Engineer: What surface does the binder cover?

Analyst: The target is a CoA-binding protein from Ignavibacteria, possibly just one domain of it. The binder, a 65-residue miniprotein, lies along a largely hydrophobic helical stretch near the target's C-terminus and reaches into a neighbouring patch bordered by loops. Every structure and binding outcome here comes from computation, not experiment.

Engineer: This is the target sequence: MISKQLVEEFVNQKRIAVVGVSSNPRKFGTSCYTHLKERNYEVIPVNPHVAEIGGEKCYPDLLSIPNKPDAALIIVPKVETEKVVKQAHKAGINLLWIQQTSETKGALDFCKANKIKVISGECIMMFTEPVKSLHRFHRFINKIVHRLPA

And this is the starting binder: SLRKEILKILKKLWIKLMVKEFENKVKYEYKKSGMSYKEVRKKYFTQFKKDIKNVKNYFDFLESQ

Co-folded model of the target and the binder:
């Protein structure tokens, strides 16, 4: 379920926090972080267990970031998502992207109850670069993944 | 598991399409430039390698959920 307006709003922000970035270059959160940095976003990495990513300060939580980011991208295991969403709310961050497959009913219900703008069920990488012959295949993958047993 | 096997197949197909797209990109850019084919390929190969790594990381993420 996609709102093109919300996606446009998110991708037009300048300062984006990315929750779930690590020093491991083989993790998807790190892929998303580097992807956004290469596209001239001011990207703020968040991970409670890492002090630094690629020479840049990594914050332990959304609350510790000086100068509130415009939006947050959440790429954490499902079990962590609701905690991060509540943290974002407490930090006054009201525009969230919950990366495809990280969403939970609890997290989405919390966003609705607190009027937090949320994108879910979508992969950020589809919307932050020109997608040509691969765009249709990625949408096909998304459909299949939604139907696979967990 | 069935999920894991399906994701392996999808990953292979995605990577195959990416290789084809990369080759087509290099051919297209080569025709537009005065550079050698090798120089054009080298120009785009670094980003291609990054894109492959990102797709592998994406499928690992999907498997971990």
């Amino acid at each position: 379920m996609i709102s093109k307006q919300l996606v446009e709003e998110f991708v037009n922000q300048k300062r984006i926090a990315v929750v779930g970035v690590s020093s491991n270059p083989r993790k998807f959160g790190t892929s998303c972080y580097t992807h956004l940095k290469e596209r001239n976003y001011e990207v703020i990495p968040v991970n409670p267990h890492v002090a630094e990513i690629g020479g840049e300060k990594c914050y332990p939580d959304l609350l510790s970031i000086p100068n509130k980011p415009d939006a947050a991208l959440i790429i954490v295991p499902k079990v962590e998502t609701e905690k991060v969403v509540k943290q974002a709310h407490k930090a006054g961050i009201n525009l969230l992207w919950i990366q495809q497959t990280s969403e939970t009913k609890g997290a989405l219900d919390f966003c609705k109850a607190n009027k937090i703008k949320v994108i879910s069920g979508e992969c950020i990488m589809m919307f932050t670069e020109p997608v040509k012959s691969l765009h249709r295949f990625h949408r096909f993958i998304n459909k299949i993944v939604h139907r696979l047993p967990a | 598991s069935l999920r894991k096997e399906i994701l392996k197949i999808l990953k292979k197909l995605w990577i195959k399409l990416m290789v084809k797209e990369f080759e087509n990109k290099v051919k297209y850019e080569y025709k537009k430039s005065g550079m050698s084919y090798k120089e054009v390929r080298k120009k785009y190969f670094t980003q291609f390698k990054k894109d492959i790594k990102n797709v592998k990381n994406y499928f690992d993420f999907l498997e971990s959920q």

How do they fit together?

Analyst: In the model, the binder's first helix lays leucines and W14 against the target's F137, I141, I144 and L148. Its second helix brings N54, N57, Y58 and F61 to the area around the target's S31 and F28. Each step mutates the best design so far, which we call the parent.

Engineer: Tell me if the binder mutation F61→Y compromises predicted binding.

Analyst: No, predicted binding is intact and about the same, so the parent stays. F61, on the second helix, rests against the target's F28 and I75. Tyrosine keeps that packing, adds Q99, and hydrogen-bonds to T101, S102 and the backbone of Q100. The extra bonds bring no clear gain, perhaps because polar groups must give up water to form them.

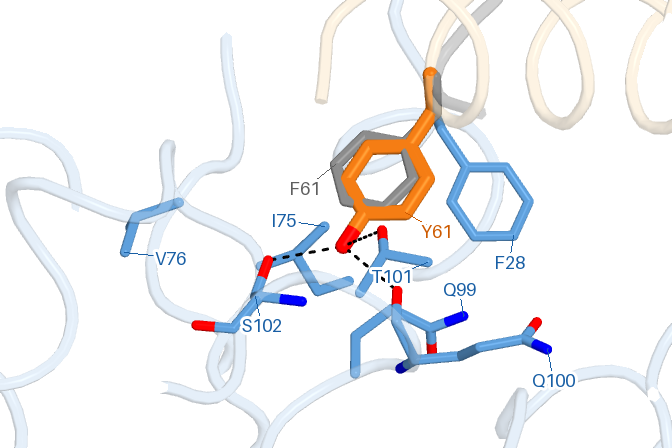
F61→Y near the target's F28, I75 and Q99 to S102, with the old side chain gray, the new one orange and target residues blue. Each close-up shows one of several predicted models, with close polar atoms joined by dashes; the description keeps to bonds found in a majority of the models.

Engineer: Is predicted binding impaired by K53→G + Y58→I?

Analyst: Yes, impaired, and the model cannot place the variant reliably. We keep the parent. Binder K53 only grazes the target's P25, whereas Y58 packs against F28 and C123 and hydrogen-bonds to Q100, H138 and N142. Isoleucine lacks the ring and hydroxyl, and glycine may loosen the second helix, but this step cannot separate those costs.

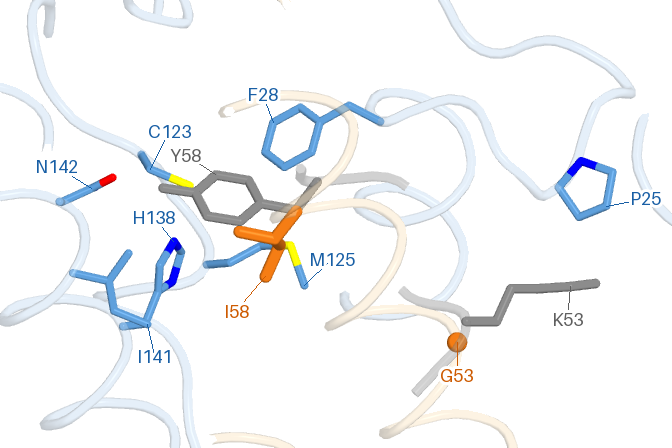
K53→G + Y58→I, with target residues including P25, F28, C123 and H138.

Engineer: Up, down, or flat: modelled binding after W14→Y?

Analyst: Flat, so W14 stays. On the first helix, the tryptophan covers the target's F137, H138 and I141. Tyrosine trades I141 for L134 and hydrogen-bonds to H138, while binder M18 also reaches L134 and Y58 settles against Q100 and H138. Either ring seems adequate in this arrangement.

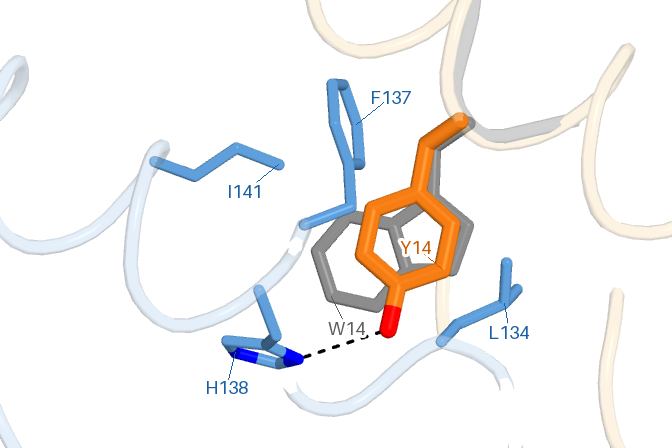
W14→Y beside the target's L134, F137, H138 and I141.

Engineer: Verdict on F61→R?

Analyst: Detrimental, by prediction, and not carried forward. No dependable binding arrangement emerges, so the arginine's contacts are unknown. A flexible, charged side chain is probably a poor substitute for the phenyl ring lying against the target's nonpolar F28 and I75.

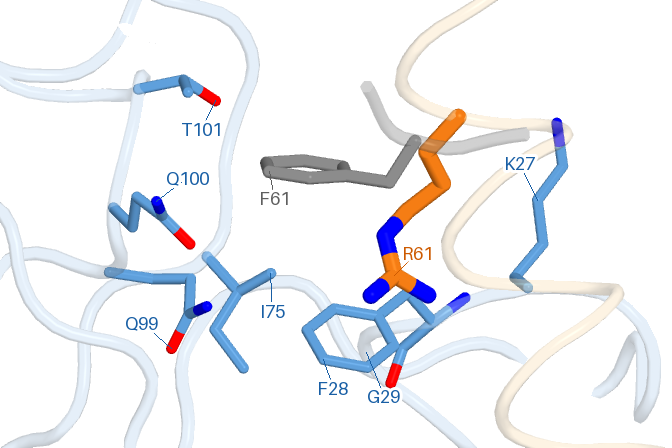
F61→R laid onto the parent's pose, near the target's F28, I75 and Q99.

Engineer: Estimate whether K53→L improves, impairs, or maintains binding.

Analyst: It likely improves it, and this variant becomes the parent. The contacts do not explain why, since lysine and leucine both just brush the target's P25. Leucine suits a helix, and removing a positive charge near the target's R26 might help, but both ideas are conjecture.

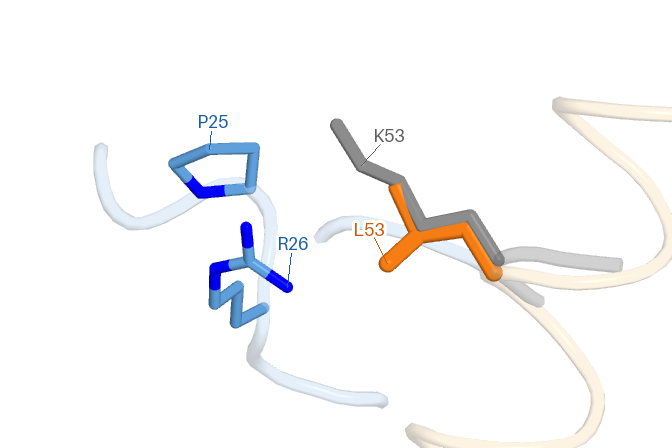
K53→L beside the target's P25 and R26.

Engineer: Tell me if Y58→V compromises binding in the model.

Analyst: Yes, predicted binding is severely compromised, and Y58 stays. The tyrosine packs against the target's F28 and C123 and hydrogen-bonds to Q100 and N142. With valine, the binder's placement becomes uncertain. A short, branched side chain presumably cannot fill that space or reach the polar partners, which also fits the earlier isoleucine variant.

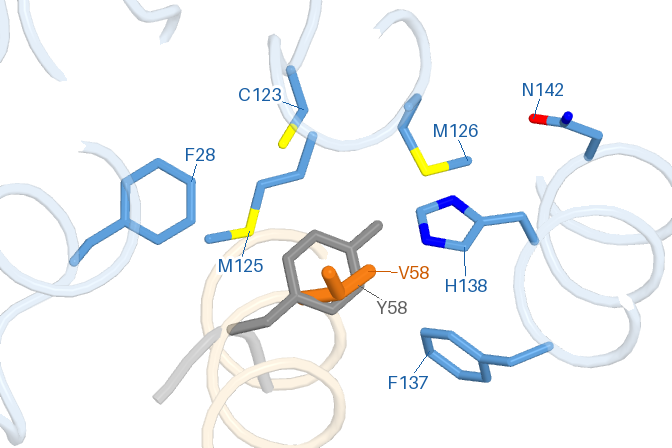
Y58→V among target residues including F28, C123, H138 and N142.

Engineer: Is predicted binding impaired by W14→Y, now that the parent carries L53?

Analyst: No, it is preserved at about the same level, and the parent is unchanged. This time tyrosine keeps the tryptophan's contacts with the target's F137, H138 and I141, adding L134 and a hydrogen bond to H138. Binder Y58 also engages H138. Again, more contacts do not amount to a better prediction.

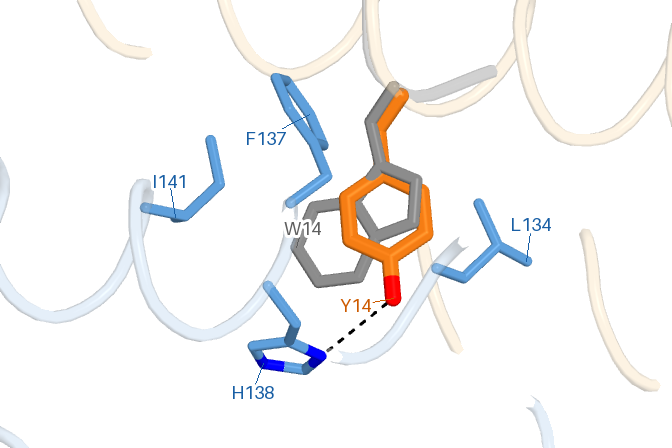
W14→Y in the L53 parent, with the target's L134, F137, H138 and I141.

Engineer: Up, down, or flat: predicted binding after K49→E?

Analyst: Flat, and we keep K49. Neither lysine nor glutamate makes lasting contact with the target from this spot on the second helix, which probably explains why even a charge reversal matters so little.

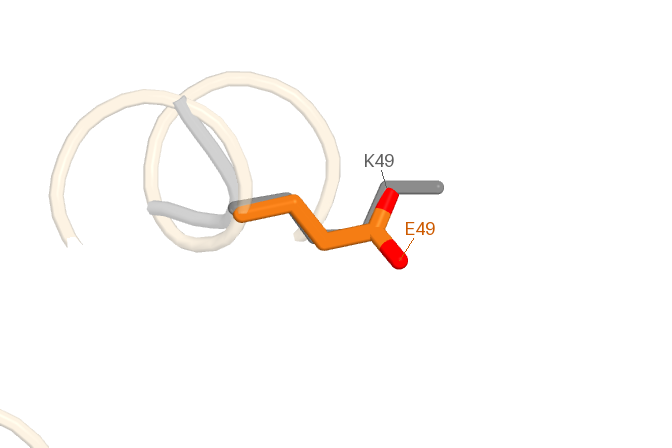
K49→E, with no target residue close enough to draw.

Engineer: Verdict on N54→Y?

Analyst: Beneficial in the prediction, giving us a new parent. Asparagine hydrogen-bonds to the target's S31 and touches M125. Tyrosine gives up the S31 bond but spreads across F28, M125, L134, F137 and H138, and hydrogen-bonds to H138. It appears to fill a largely hydrophobic hollow that asparagine leaves open.

The first helix shifts too. Binder L2, R3 and I6 now lean on the target's P149, while R3 leaves L148 and L10 leaves I141 and I144.

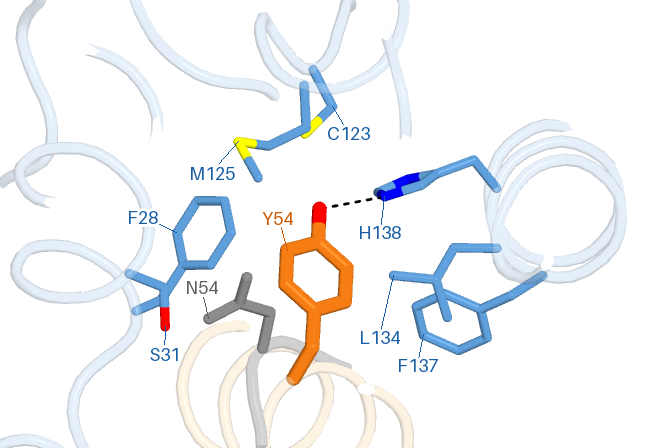
N54→Y among the target's F28, S31, M125, L134, F137 and H138.

Engineer: Estimate whether L7→F + F61→M improves, impairs, or maintains binding.

Analyst: It likely impairs it, so neither mutation is kept. On the first helix, F7 retains the leucine's contact with the target's L148 and adds I144, but binder L2, R3 and I6 stop packing against P149. On the second, M61 holds F28 and Q99 but loses I75. Either the bulkier residue at 7 or the missing ring at 61 could be responsible.

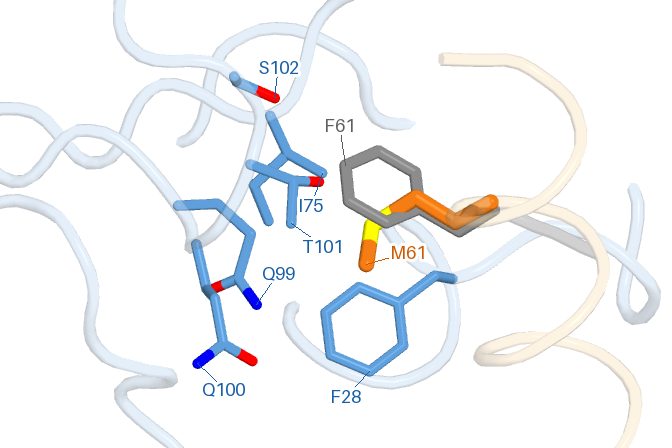
The F61→M mutation of this pair, near the target's F28, I75 and Q99.

Engineer: Tell me if F61→Y + L62→M compromises predicted binding.

Analyst: It doesn't; it strengthens predicted binding greatly, and the pair enters the parent. Y61 keeps the phenylalanine's packing with the target's F28, I75 and Q99, and adds hydrogen bonds to S102 and the backbone of Q100. M62 touches T101 and I141, just as leucine does, and binder Y54 gains contact with S31.

The new bonds are a tempting explanation, but F61→Y alone is neutral in the starting design. The gain could come from methionine's flexible fit, from tyrosine in its new surroundings, or from both.

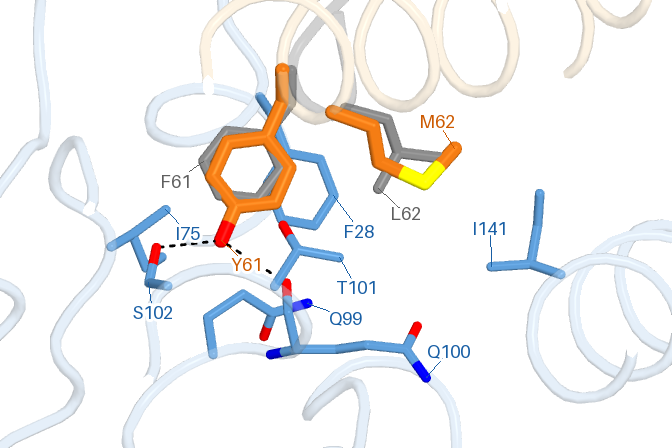
F61→Y + L62→M, with the target's F28, I75, Q99 to S102 and I141.

Engineer: Is modelled binding impaired by L2→M?

Analyst: No, it is preserved with no clear gain, so L2 stays. At the start of the binder's first helix, both side chains rest on the target's P149. A nonpolar group of roughly this size seems sufficient at the edge of the interface.

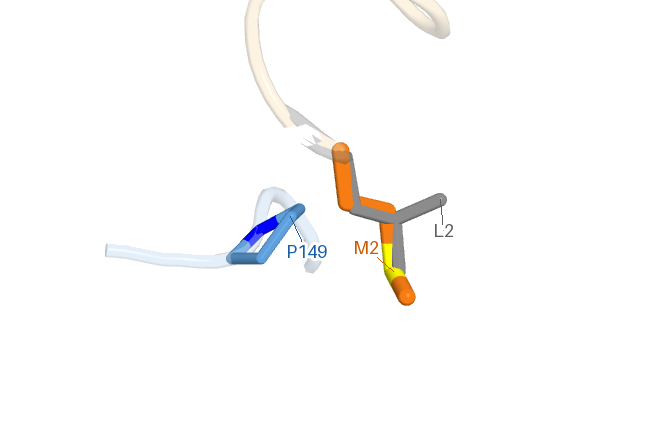
L2→M next to the target's P149.

Engineer: Up, down, or flat: predicted binding after Y58→K?

Analyst: Sharply down, with no trustworthy pose, so we keep the parent. Y58 now sits among the target's F28, C123, F137, H138 and I141 and hydrogen-bonds to Q99 and Q100. Lysine has length, but would bring a charge into mostly nonpolar surroundings. Together with the valine result, this suggests that the site needs the broad ring, possibly with its hydroxyl.

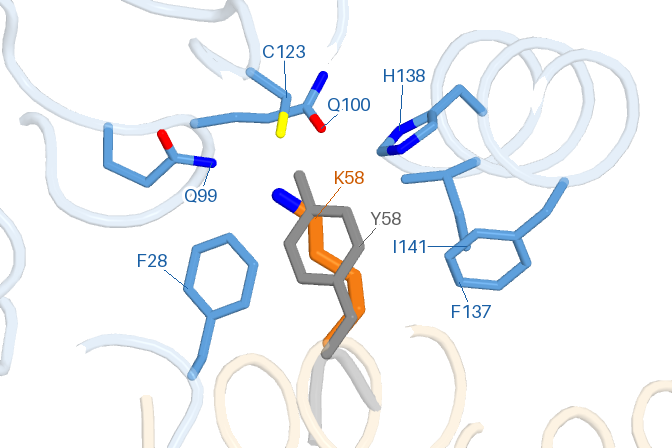
Y58→K laid onto the parent's pose, with target residues including F28, Q100, F137 and I141.

Engineer: Verdict on L10→G?

Analyst: Strongly detrimental, as predicted, and L10 stays. The leucine packs against the target's F140, whereas glycine hardly reaches F140 or I144. Binder I6 slips from P149 to L148, and D51 loses its hold on S133 and L134. Glycine both removes packing and favors a looser helix, which could explain why the effects spread so far.

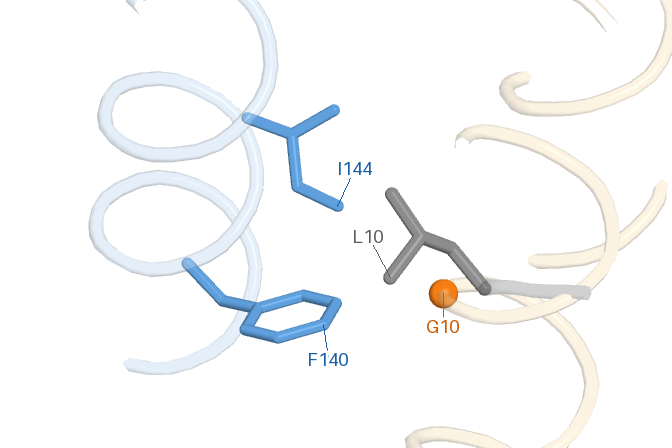
L10→G beside the target's F140 and I144.

Engineer: Estimate whether D51→N improves, impairs, or maintains binding.

Analyst: It likely impairs it, leaving the parent as it is. From the second helix, both residues hydrogen-bond to the target's S133 and touch L134, although binder Y54 loses S31 in the variant. The contacts say little about the drop. Aspartate's negative charge may make it a better partner for the serine.

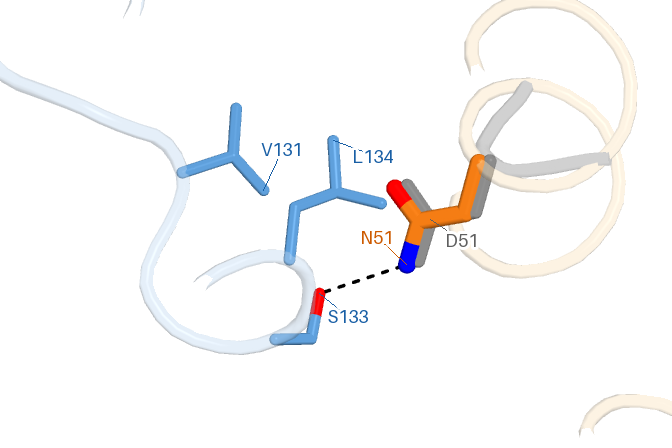
D51→N near the target's V131, S133 and L134.

Engineer: Tell me if the reversion Y54→N compromises predicted binding.

Analyst: Yes, predicted binding is heavily compromised, so Y54 remains. Asparagine recovers its hydrogen bond to the target's S31 and still touches M125, but abandons F28, L134, F137 and H138. The first helix slides back, with binder L10 leaving F140 for I141 and I144. With this position tested in both directions, the tyrosine appears to supply packing and also to set how the binder sits.

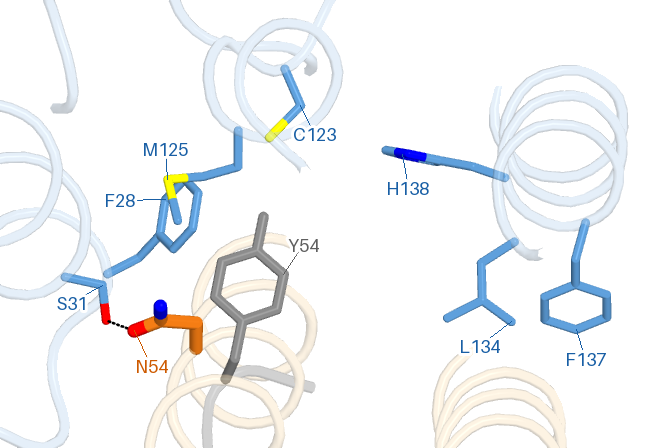
Y54→N among the target's F28, S31, M125, L134, F137 and H138.

Engineer: Is predicted binding impaired by Y61→E?

Analyst: Yes, badly impaired, and Y61 is retained. The model finds no convincing placement for the variant. Glutamate can accept hydrogen bonds, but it cannot reproduce the ring's packing against the target's F28, I75 and Q99. Since arginine also fares poorly here, this patch seems to disfavor either charge.

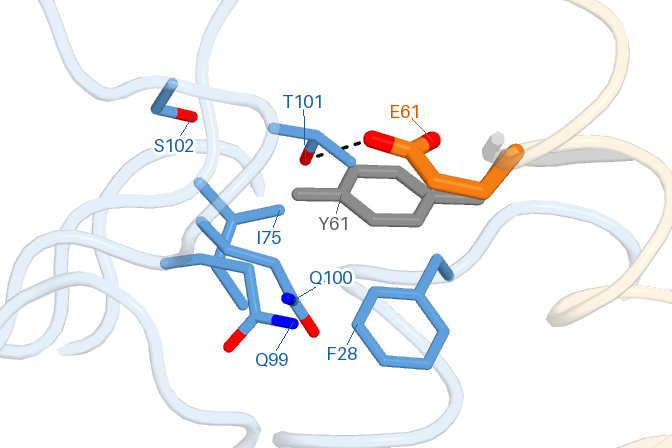
Y61→E with the target's F28, I75 and Q99 to S102.

Engineer: Up, down, or flat: modelled binding after W14→Y + F59→M?

Analyst: Far down, and neither is adopted. Binder W14 now lies against the target's R136, F137 and F140, and tyrosine loses R136. On the second helix, M59 keeps the phenylalanine's partners, F137 and I141. Binder L2, R3 and I6 all come off P149.

W14→Y is neutral in earlier parents, but those give it different neighbours, so the blame cannot simply go to F59→M. Shrinking both side chains may leave too little bulk around the target's F137.

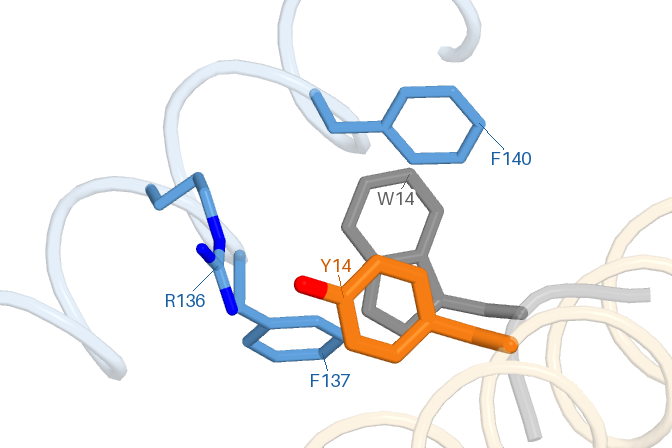
The W14→Y mutation of this pair, with the target's R136, F137 and F140.

Engineer: Which design comes out best overall?

Analyst: The one carrying K53→L + N54→Y + F61→Y + L62→M. Its predicted binding is far better than the starting design's, and its interface is modelled with confidence. Its sequence is: SLRKEILKILKKLWIKLMVKEFENKVKYEYKKSGMSYKEVRKKYFTQFKKDILYVKNYFDYMESQ

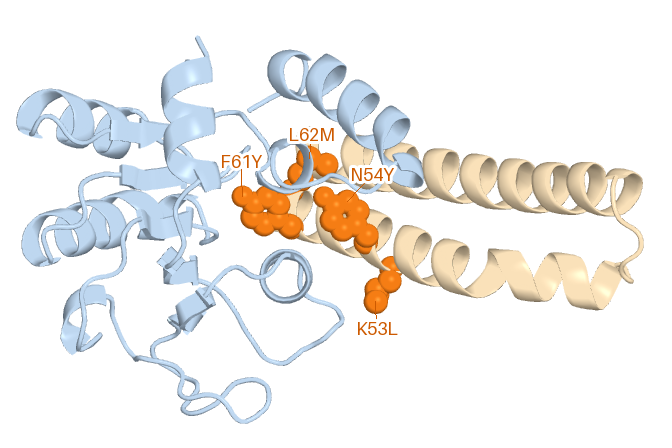
The final complex, with the target pale blue, the binder pale orange and the side chains that differ from the start as orange spheres.

Engineer: What does this target want from a binder?

Analyst: The predictions favor a row of aromatic side chains on the binder's second helix, all meeting the target's F28. Tyrosine at 54 fills the space by M125, L134, F137 and H138. Tyrosine at 58 combines packing with hydrogen bonds to Q99 and Q100. Position 61 suits a ring against I75, and the favored combination is tyrosine there with methionine at 62.

Around that core, they favor aspartate at binder position 51 facing the target's S133, leucine at 10 against F140, and leucine at 53 for reasons that remain unclear. W14 and F59 are best kept as a pair around the target's F137, while binder positions 2 and 49 tolerate the substitutions tried.

They disfavor small side chains at 54 and 58, lysine at 58, either charge at 61, and glycine at 10. Added hydrogen bonds alone do not reliably improve predicted binding, so the priority is to fill the target's hydrophobic patches with rings whose polar tips can reach a partner.